Client: A phenylalanine on one of the target's helices stands out at this site. The target is a bacterial protein of the bifunctional nuclease family, and the binder is a nanobody, numbered sequentially along its chain.

Target: MSKLVEAEVAKVVISQVTEGQLVWLREKGKGEKGRRFVIVIGIFEALAMRRAMMGEAPPRPQTHELIYRILDGLNAQVERVTVSDLRDNTFYAVLTLRVGDKTVEIDARPSDALTIAVHYRVPVFVSEKVFREAAE

Starting nanobody: QVQLVETGGGLVQAGGSLRLSCAASGNISSADDFGWFRQAPGKQRELVAAISNSGDEYYADSVKGRFTISRDNTKGSVYLQMNSLKPEDTAVYYCAARRKSSGTGAQQYWGRGTQVTVSS

Predicted structure:
């Protein structure tokens, strides 16, 4: 299993340039020398992530806002998100929650997990394997 | 084999209305998300409106209250009703469809675009 590296969502690009919307991830605390890579995501995932980054809410809760309300209502605390693997051009992520004394790990799409991490302002980790394979 | 075809563009006077249609075929007729983008000369393409499979809607601030997006899953069609058109809405309008994936490959499909010109 690869070592984990702390990272951050650097930006979300919605303008039409390529095959979709881009989420940039970057090693935290490394400045311009830090490794970075992109994950391609859907329109509504990108919009949700942008809302999370800007601290905005839509007039009615959409899917991601419903997730936040459920977590808040159950007193589940988001501890971290890990982009854990890249296999066959697919990224995998784990959302780690604490509910009381229990730790719960949930398989999630990186777009959703990262959006949750940004919304709650919690640490993001990326496995060394993912950085090595996605960055170059 | 997979195609998006926009129709309904044209020339219209300011204050007028147009309805754009996007016909999707192949595997994308039931895509998770559809979007309408536009590109004016010399500008970057921008997202104007989007609709999810669950019916969530997005509108850019510049078009809120004037444009309405809708979809008809039985026909595989997406529509953009554009009311109270302004010269600033002049652009090529593109339909886009996206299947949900967090992969590294290209999975967003685009139509060829339809010209909308709003004269003052």
């Amino acid at each position: 299993m690869s070592k984990l590296v702390e990272a951050e969502v650097a930006k979300v690009v919605i303008s039409q340039v390529t095959e979709g919307q881009l989420v940039w991830l970057r090693e935290k605390g490394k400045g311009e020398k830090g490794r970075r890579f992109v994950i391609v995501i859907g329109i509504f995932e990108a919009l949700a992530m942008r809302r999370a980054m800007m601290g905005e809410a839509p007039p009615r809760p959409q899917t991601h806002e419903l997730i936040y309300r459920i977590l808040d209502g159950l007193n589940a605390q988001v501890e971290r998100v890990t982009v854990s693997d890249l296999r066959d051009n697919t990224f995998y992520a784990v959302l780690t929650l604490r509910v009381g004394d229990k730790t719960v790990e949930i398989d999630a799409r990186p777009s959703d997990a990262l959006t949750i991490a940004v919304h709650y302002r919690v640490p993001v980790f990326v496995s060394e394997k993912v950085f090595r394979e996605a960055a170059e | 084999q997979v195609q998006l075809v926009e129709t309904g563009g044209g020339l219209v006077q300011a204050g007028g209305s147009l309805r754009l249609s996007c016909a999707a075929s192949g595997n994308i007729s039931s895509a998770d998300d559809f979007g309408w983008f536009r590109q004016a000369p010399g500008k970057q393409r921008e997202l104007v409106a989007a609709i999810s499979n669950s019916g969530d809607e997005y509108y850019a601030d510049s078009v809120k209250g004037r444009f309405t997006i809708s979809r008809d899953n039985t026909k595989g069609s997406v529509y953009l009703q554009m009311n109270s058109l302004k010269p600033e809405d002049t652009a090529v309008y593109y339909c886009a469809a996206r299947r949900k994936s967090s992969g590294t490959g290209a999975q967003q499909y685009w139509g060829r675009g339809t010209q909308v010109t709003v004269s003052s």

How do they meet?

Consultant: Structures and binding changes here are all computed, with each variant judged by how a model rates its interface. That phenylalanine, target F44, lies against binder D33, A50 and S52. The binder's CDR3 loop reaches target E19, I41, N89 and F91. Each design is compared with the parent, the best so far.

Client: What about S101Y with G103S in CDR3? Both original residues graze target V40, and G103 also skims N89, T90 and F91.

Consultant: The pair gives a far poorer predicted binder, with no reliable placement on the target. Crowding is possible, but neither swap can be singled out yet.

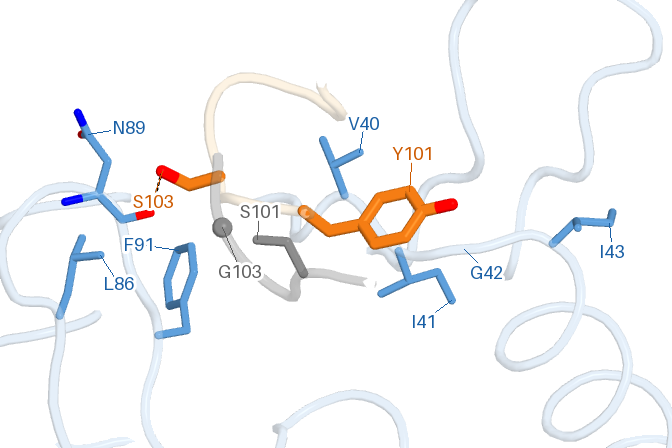
S101Y and G103S near target V40, N89 and F91, with old side chains gray, new ones orange and target residues blue. In every panel, a dashed line is a polar contact in that particular model; a bond that most other predictions lack is treated as absent in the text.

Client: And G103S alone, at that lightly touching glycine?

Consultant: It is predicted to be neutral. The serine makes no lasting contact, and binder T104 loses its backbone hydrogen bond to target N89 and its contact with F91. The earlier drop therefore seems to need S101Y, alone or in combination.

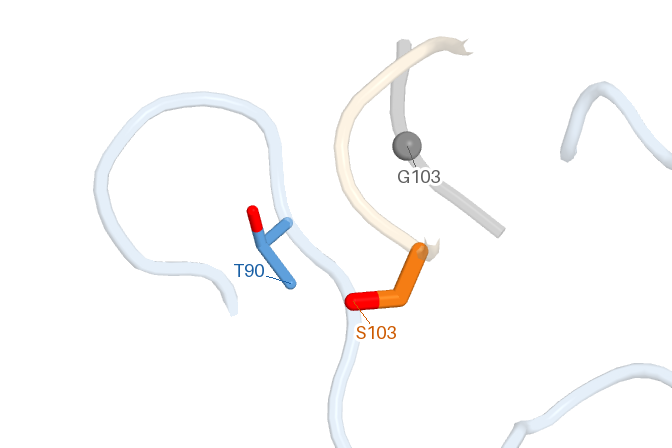
G103S near target T90, with the old binder laid onto the new pose.

Client: In CDR2, D56 rests against target Q62, while Y58 lies on target L47 and hydrogen-bonds to R50. What do D56L and Y58L do together?

Consultant: They are predicted to be strongly deleterious, and the model finds no convincing complex. Losing the ring at 58 could matter, though this pair cannot establish that.

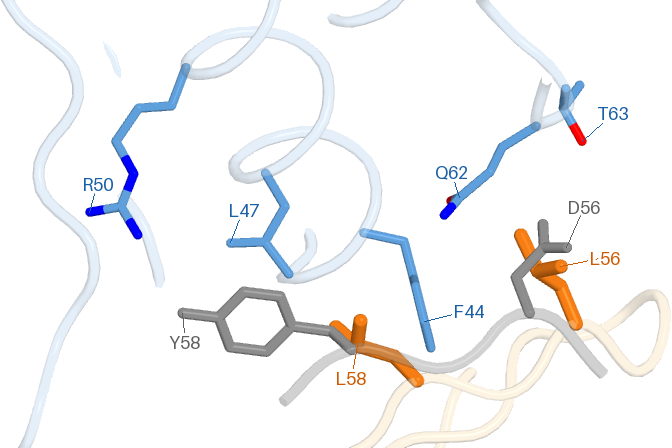
D56L and Y58L near target F44, L47, R50 and Q62.

Client: R98 in CDR3 contacts target I41 and G42 and hydrogen-bonds to the I41 backbone. How does R98L fare?

Consultant: This design is a poorer predicted binder. Leucine keeps only the G42 contact. A backbone bond appearing between binder S102 and target F91 does not compensate, so arginine's reach and polar tip probably matter.

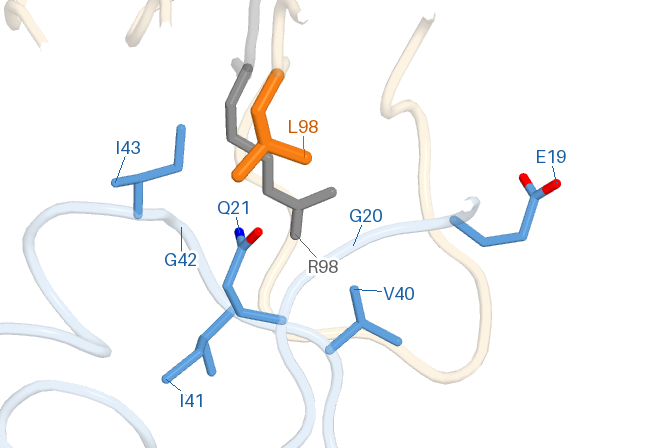
R98L near target V40, I41 and G42.

Client: Take Y58S with A106Y. Y58 meets target L47 and R50, and A106 in CDR3 just brushes target E19.

Consultant: Predicted binding falls sharply, and no dependable pose emerges. Again the ring at 58 is gone, but the added bulk at 106 could also contribute.

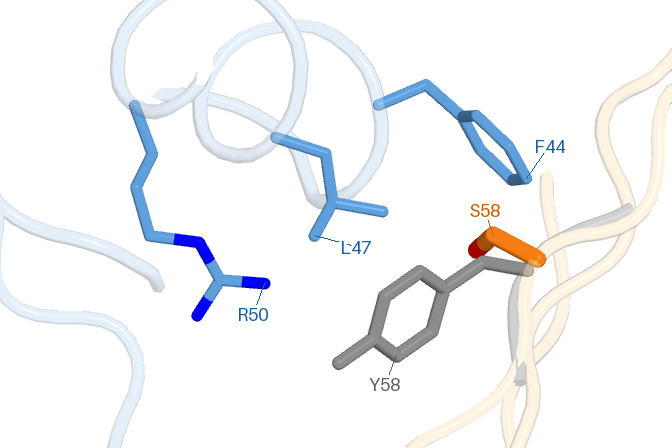
Y58S near target F44, L47 and R50, with the variant laid onto the earlier design's pose.

Client: Then what does A106Y do alone, replacing that small side chain beside target E19?

Consultant: It is predicted to be deleterious, though less so than the pair. The tyrosine hydrogen-bonds to target R109, but its bulk may suit the loop badly. Y58S apparently adds to the damage in the pair.

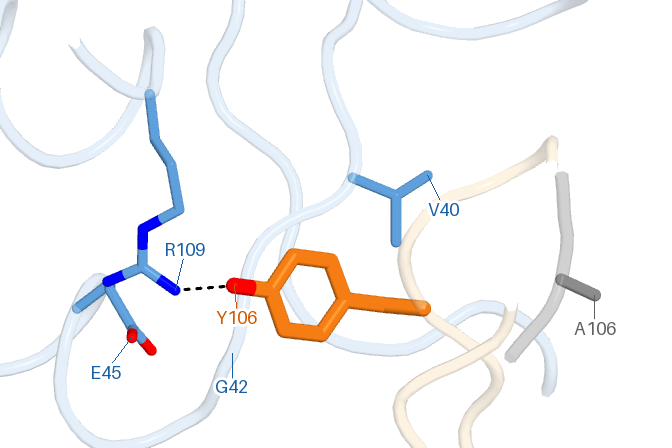
A106Y near target V40, E45 and R109, with the old binder laid onto the new pose.

Client: And D56L by itself, where the aspartate leans on target Q62?

Consultant: Predicted binding is about unchanged. Leucine keeps Q62 and also reaches target F44, so the charge seems dispensable. That points to Y58L, alone or in combination, as the trouble in the double leucine design.

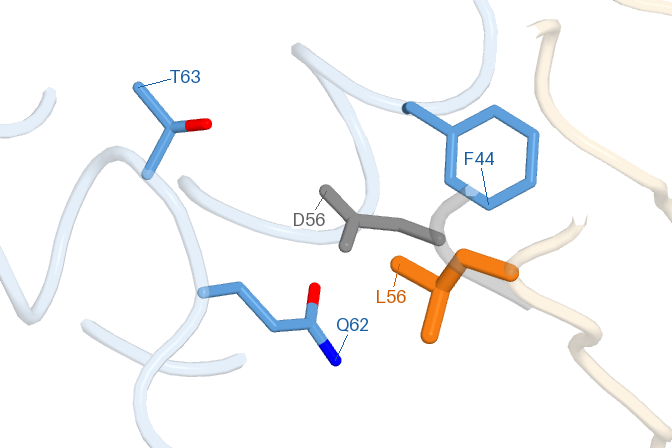
D56L near target F44, Q62 and T63.

Client: I51 in CDR2 only grazes target F44. What about I51L?

Consultant: The swap is predicted to be neutral. Leucine is just as peripheral to F44, so there is probably little to gain or lose.

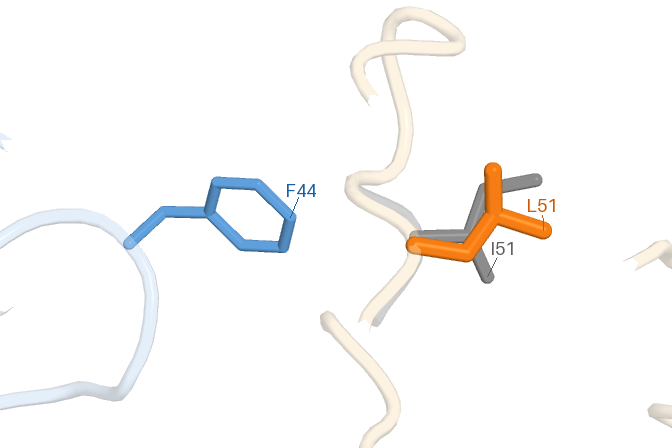
I51L near target F44.

Client: How does Y58H do, given the tyrosine's contacts with target L47 and R50?

Consultant: It is neither a better nor a poorer predicted binder. Histidine drops the R50 hydrogen bond but lies against target F44 and L47, while binder S102 and G103 gain backbone bonds to target F91 and V40. Set beside the leucine and serine designs, this suggests that a flat ring matters more than the hydroxyl.

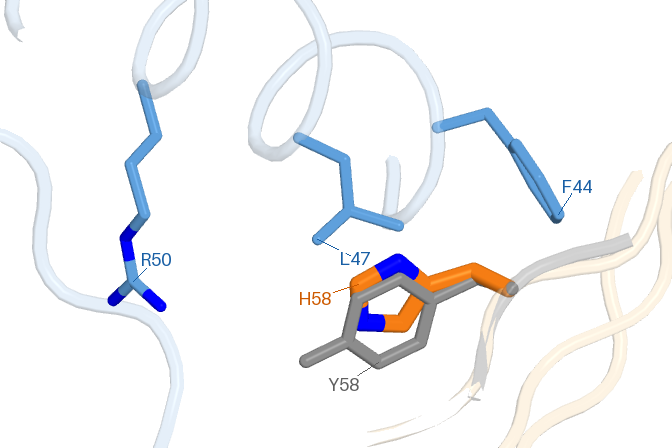
Y58H near target F44, L47 and R50.

Client: What if E57T accompanies G103S? E57 in CDR2 skims target F44 and Q62, and G103 skims V40 and N89 through F91.

Consultant: Together they are predicted to be neutral. Threonine only brushes Q62, serine has no stable contact, and binder T104 again loses its hold on target N89 and F91. Position 57 looks marginal, and the starting nanobody remains the parent.

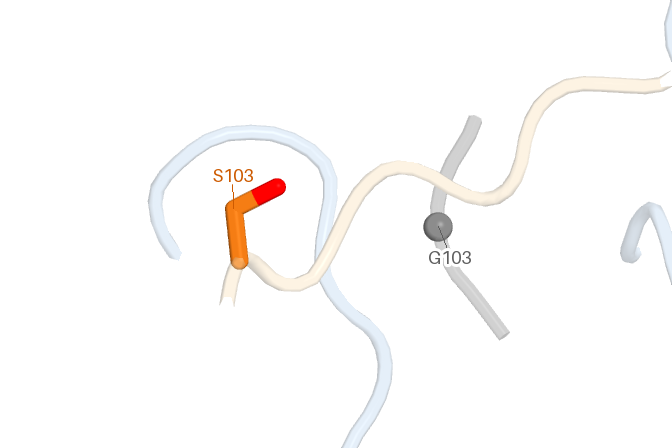
G103S, with the old binder laid onto the new pose and no target residue close enough to draw.

Client: S102 in CDR3 lightly touches target I39, V40, F91 and R109. What does S102E do?

Consultant: It gives a better predicted binder and becomes the parent. Glutamate fits against target I41, R109, P110 and S111, hydrogen-bonding to both the side chain and backbone of S111. Its own backbone bonds to target F91, binder G103 pairs with V40, and T104 reaches L86. P110 and S111 begin a helix, where free backbone NH groups welcome a carboxylate. That and the nearby positive R109 probably explain the gain.

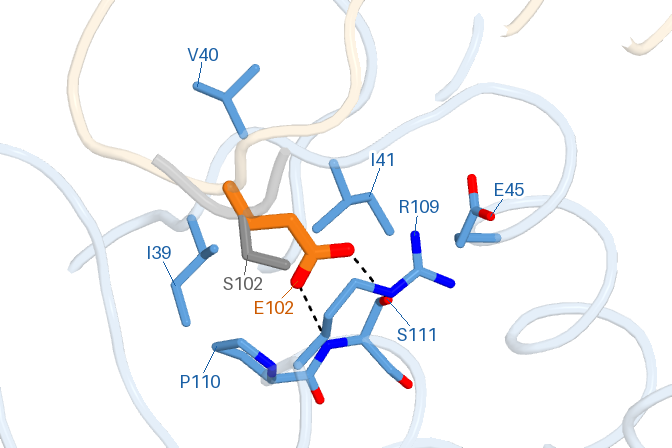
S102E near target I41, R109, P110 and S111.

Client: On that parent, binder A50 sits against target F44 and A106 against E19. What about A50L with A106I?

Consultant: The combination is predicted to be strongly deleterious. The nanobody docks differently, and neither new side chain keeps a consistent contact. Both sites may lack room, but the effects cannot be separated.

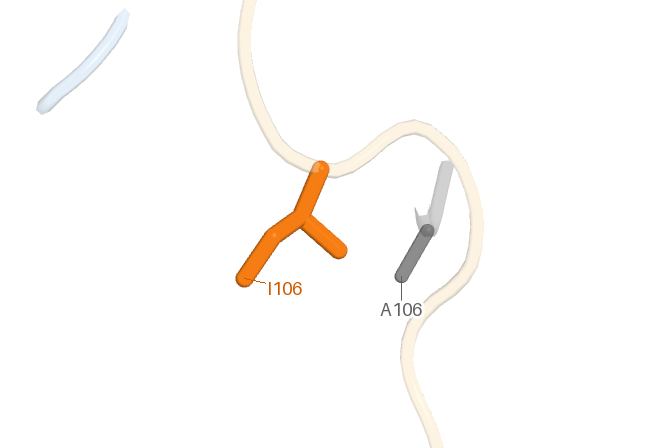
A106I, with the old binder laid onto the new pose and no target residue close enough to draw.

Client: G105 in CDR3 makes only glancing contact with target V40. And G105D?

Consultant: That is a much poorer predicted binder. Aspartate touches target N89, and the backbone of binder R45 gains a hydrogen bond to target S15, which does not explain the loss. The loop may need glycine's flexibility.

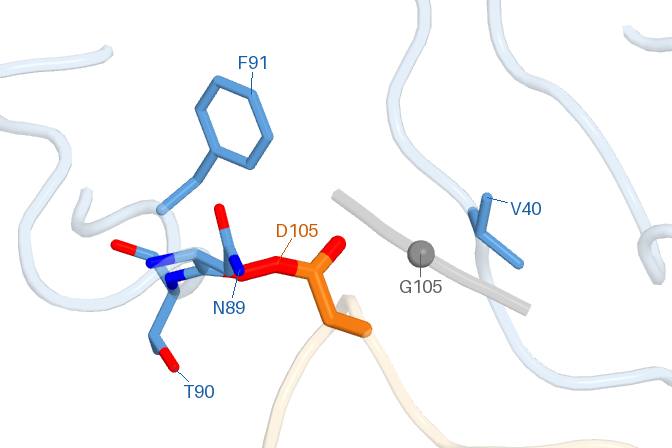
G105D near target V40, N89 and F91, with the old binder laid onto the new pose.

Client: Consider S101D with Q108T, both in CDR3. S101 grazes target V40, while Q108 contacts G20 and hydrogen-bonds to Q21.

Consultant: The pair is predicted to be beneficial and is carried forward with S102E. D101 meets target T90, T108 hydrogen-bonds to E19, and binder D32 forms a salt bridge with target R109, despite sitting near the like-charged E45. Binder Y58 and R98 lose their hydrogen bonds to target R50 and I41. The interface seems to resettle, and neither swap alone can take the credit.

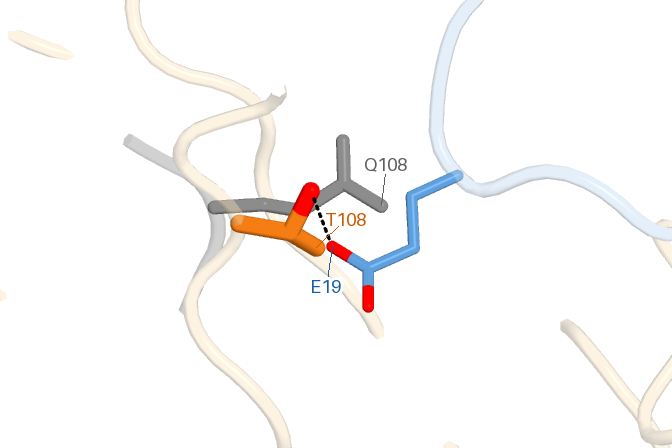
Q108T near target E19, with the old binder laid onto the new pose.

Client: What about A50I with G103L? Binder A50 lies against target F44, and G103 makes a backbone hydrogen bond with target V40.

Consultant: They make a far poorer predicted binder, with no trustworthy pose, so the parent stays. Either larger side chain could obstruct a close approach. Both designs that enlarge A50 fare badly, but each carries another swap.

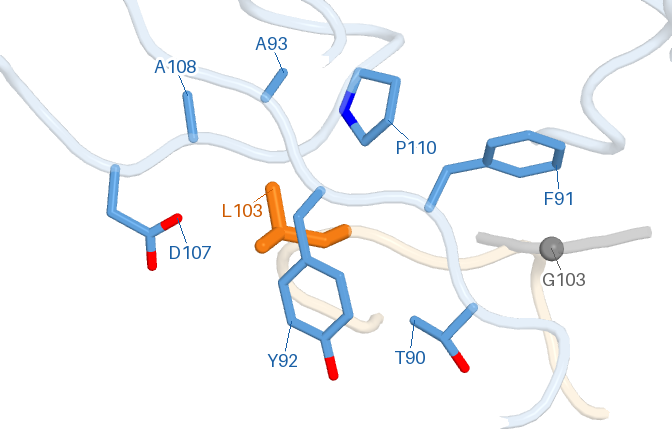
G103L near target T90, F91 and P110, with the variant laid onto the earlier design's pose.

Client: Which design is best overall?

Consultant: The one carrying S101D, S102E and Q108T. It is a far better predicted binder than the start, with a confidently modelled interface.

Final nanobody: QVQLVETGGGLVQAGGSLRLSCAASGNISSADDFGWFRQAPGKQRELVAAISNSGDEYYADSVKGRFTISRDNTKGSVYLQMNSLKPEDTAVYYCAARRKDEGTGAQTYWGRGTQVTVSS

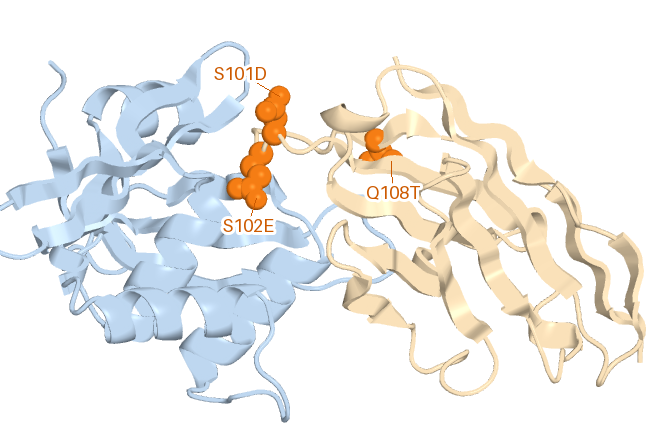
The final complex, with the target pale blue, the binder pale orange and side chains that differ from the start as orange spheres.

Client: So what does this target want from a binder?

Consultant: The predictions favor glutamate at binder 102, reaching target S111 and forming a salt bridge with R109, while the backbone of binder 102 to 104 bonds to target F91, V40 and N89. They favor arginine over leucine at 98, where it ends up paired with target E45, and aspartate at 101 together with threonine at 108.

Around target I43, F44 and L47, they favor a ring at binder 58 and probably a small residue at 50, although both rest partly on paired swaps. Positions 51, 56 and 57 tolerate the changes tried without gaining. The predictions argue against aspartate in place of G105 and bulk at 106 and, less certainly, against large side chains at 101 and 103.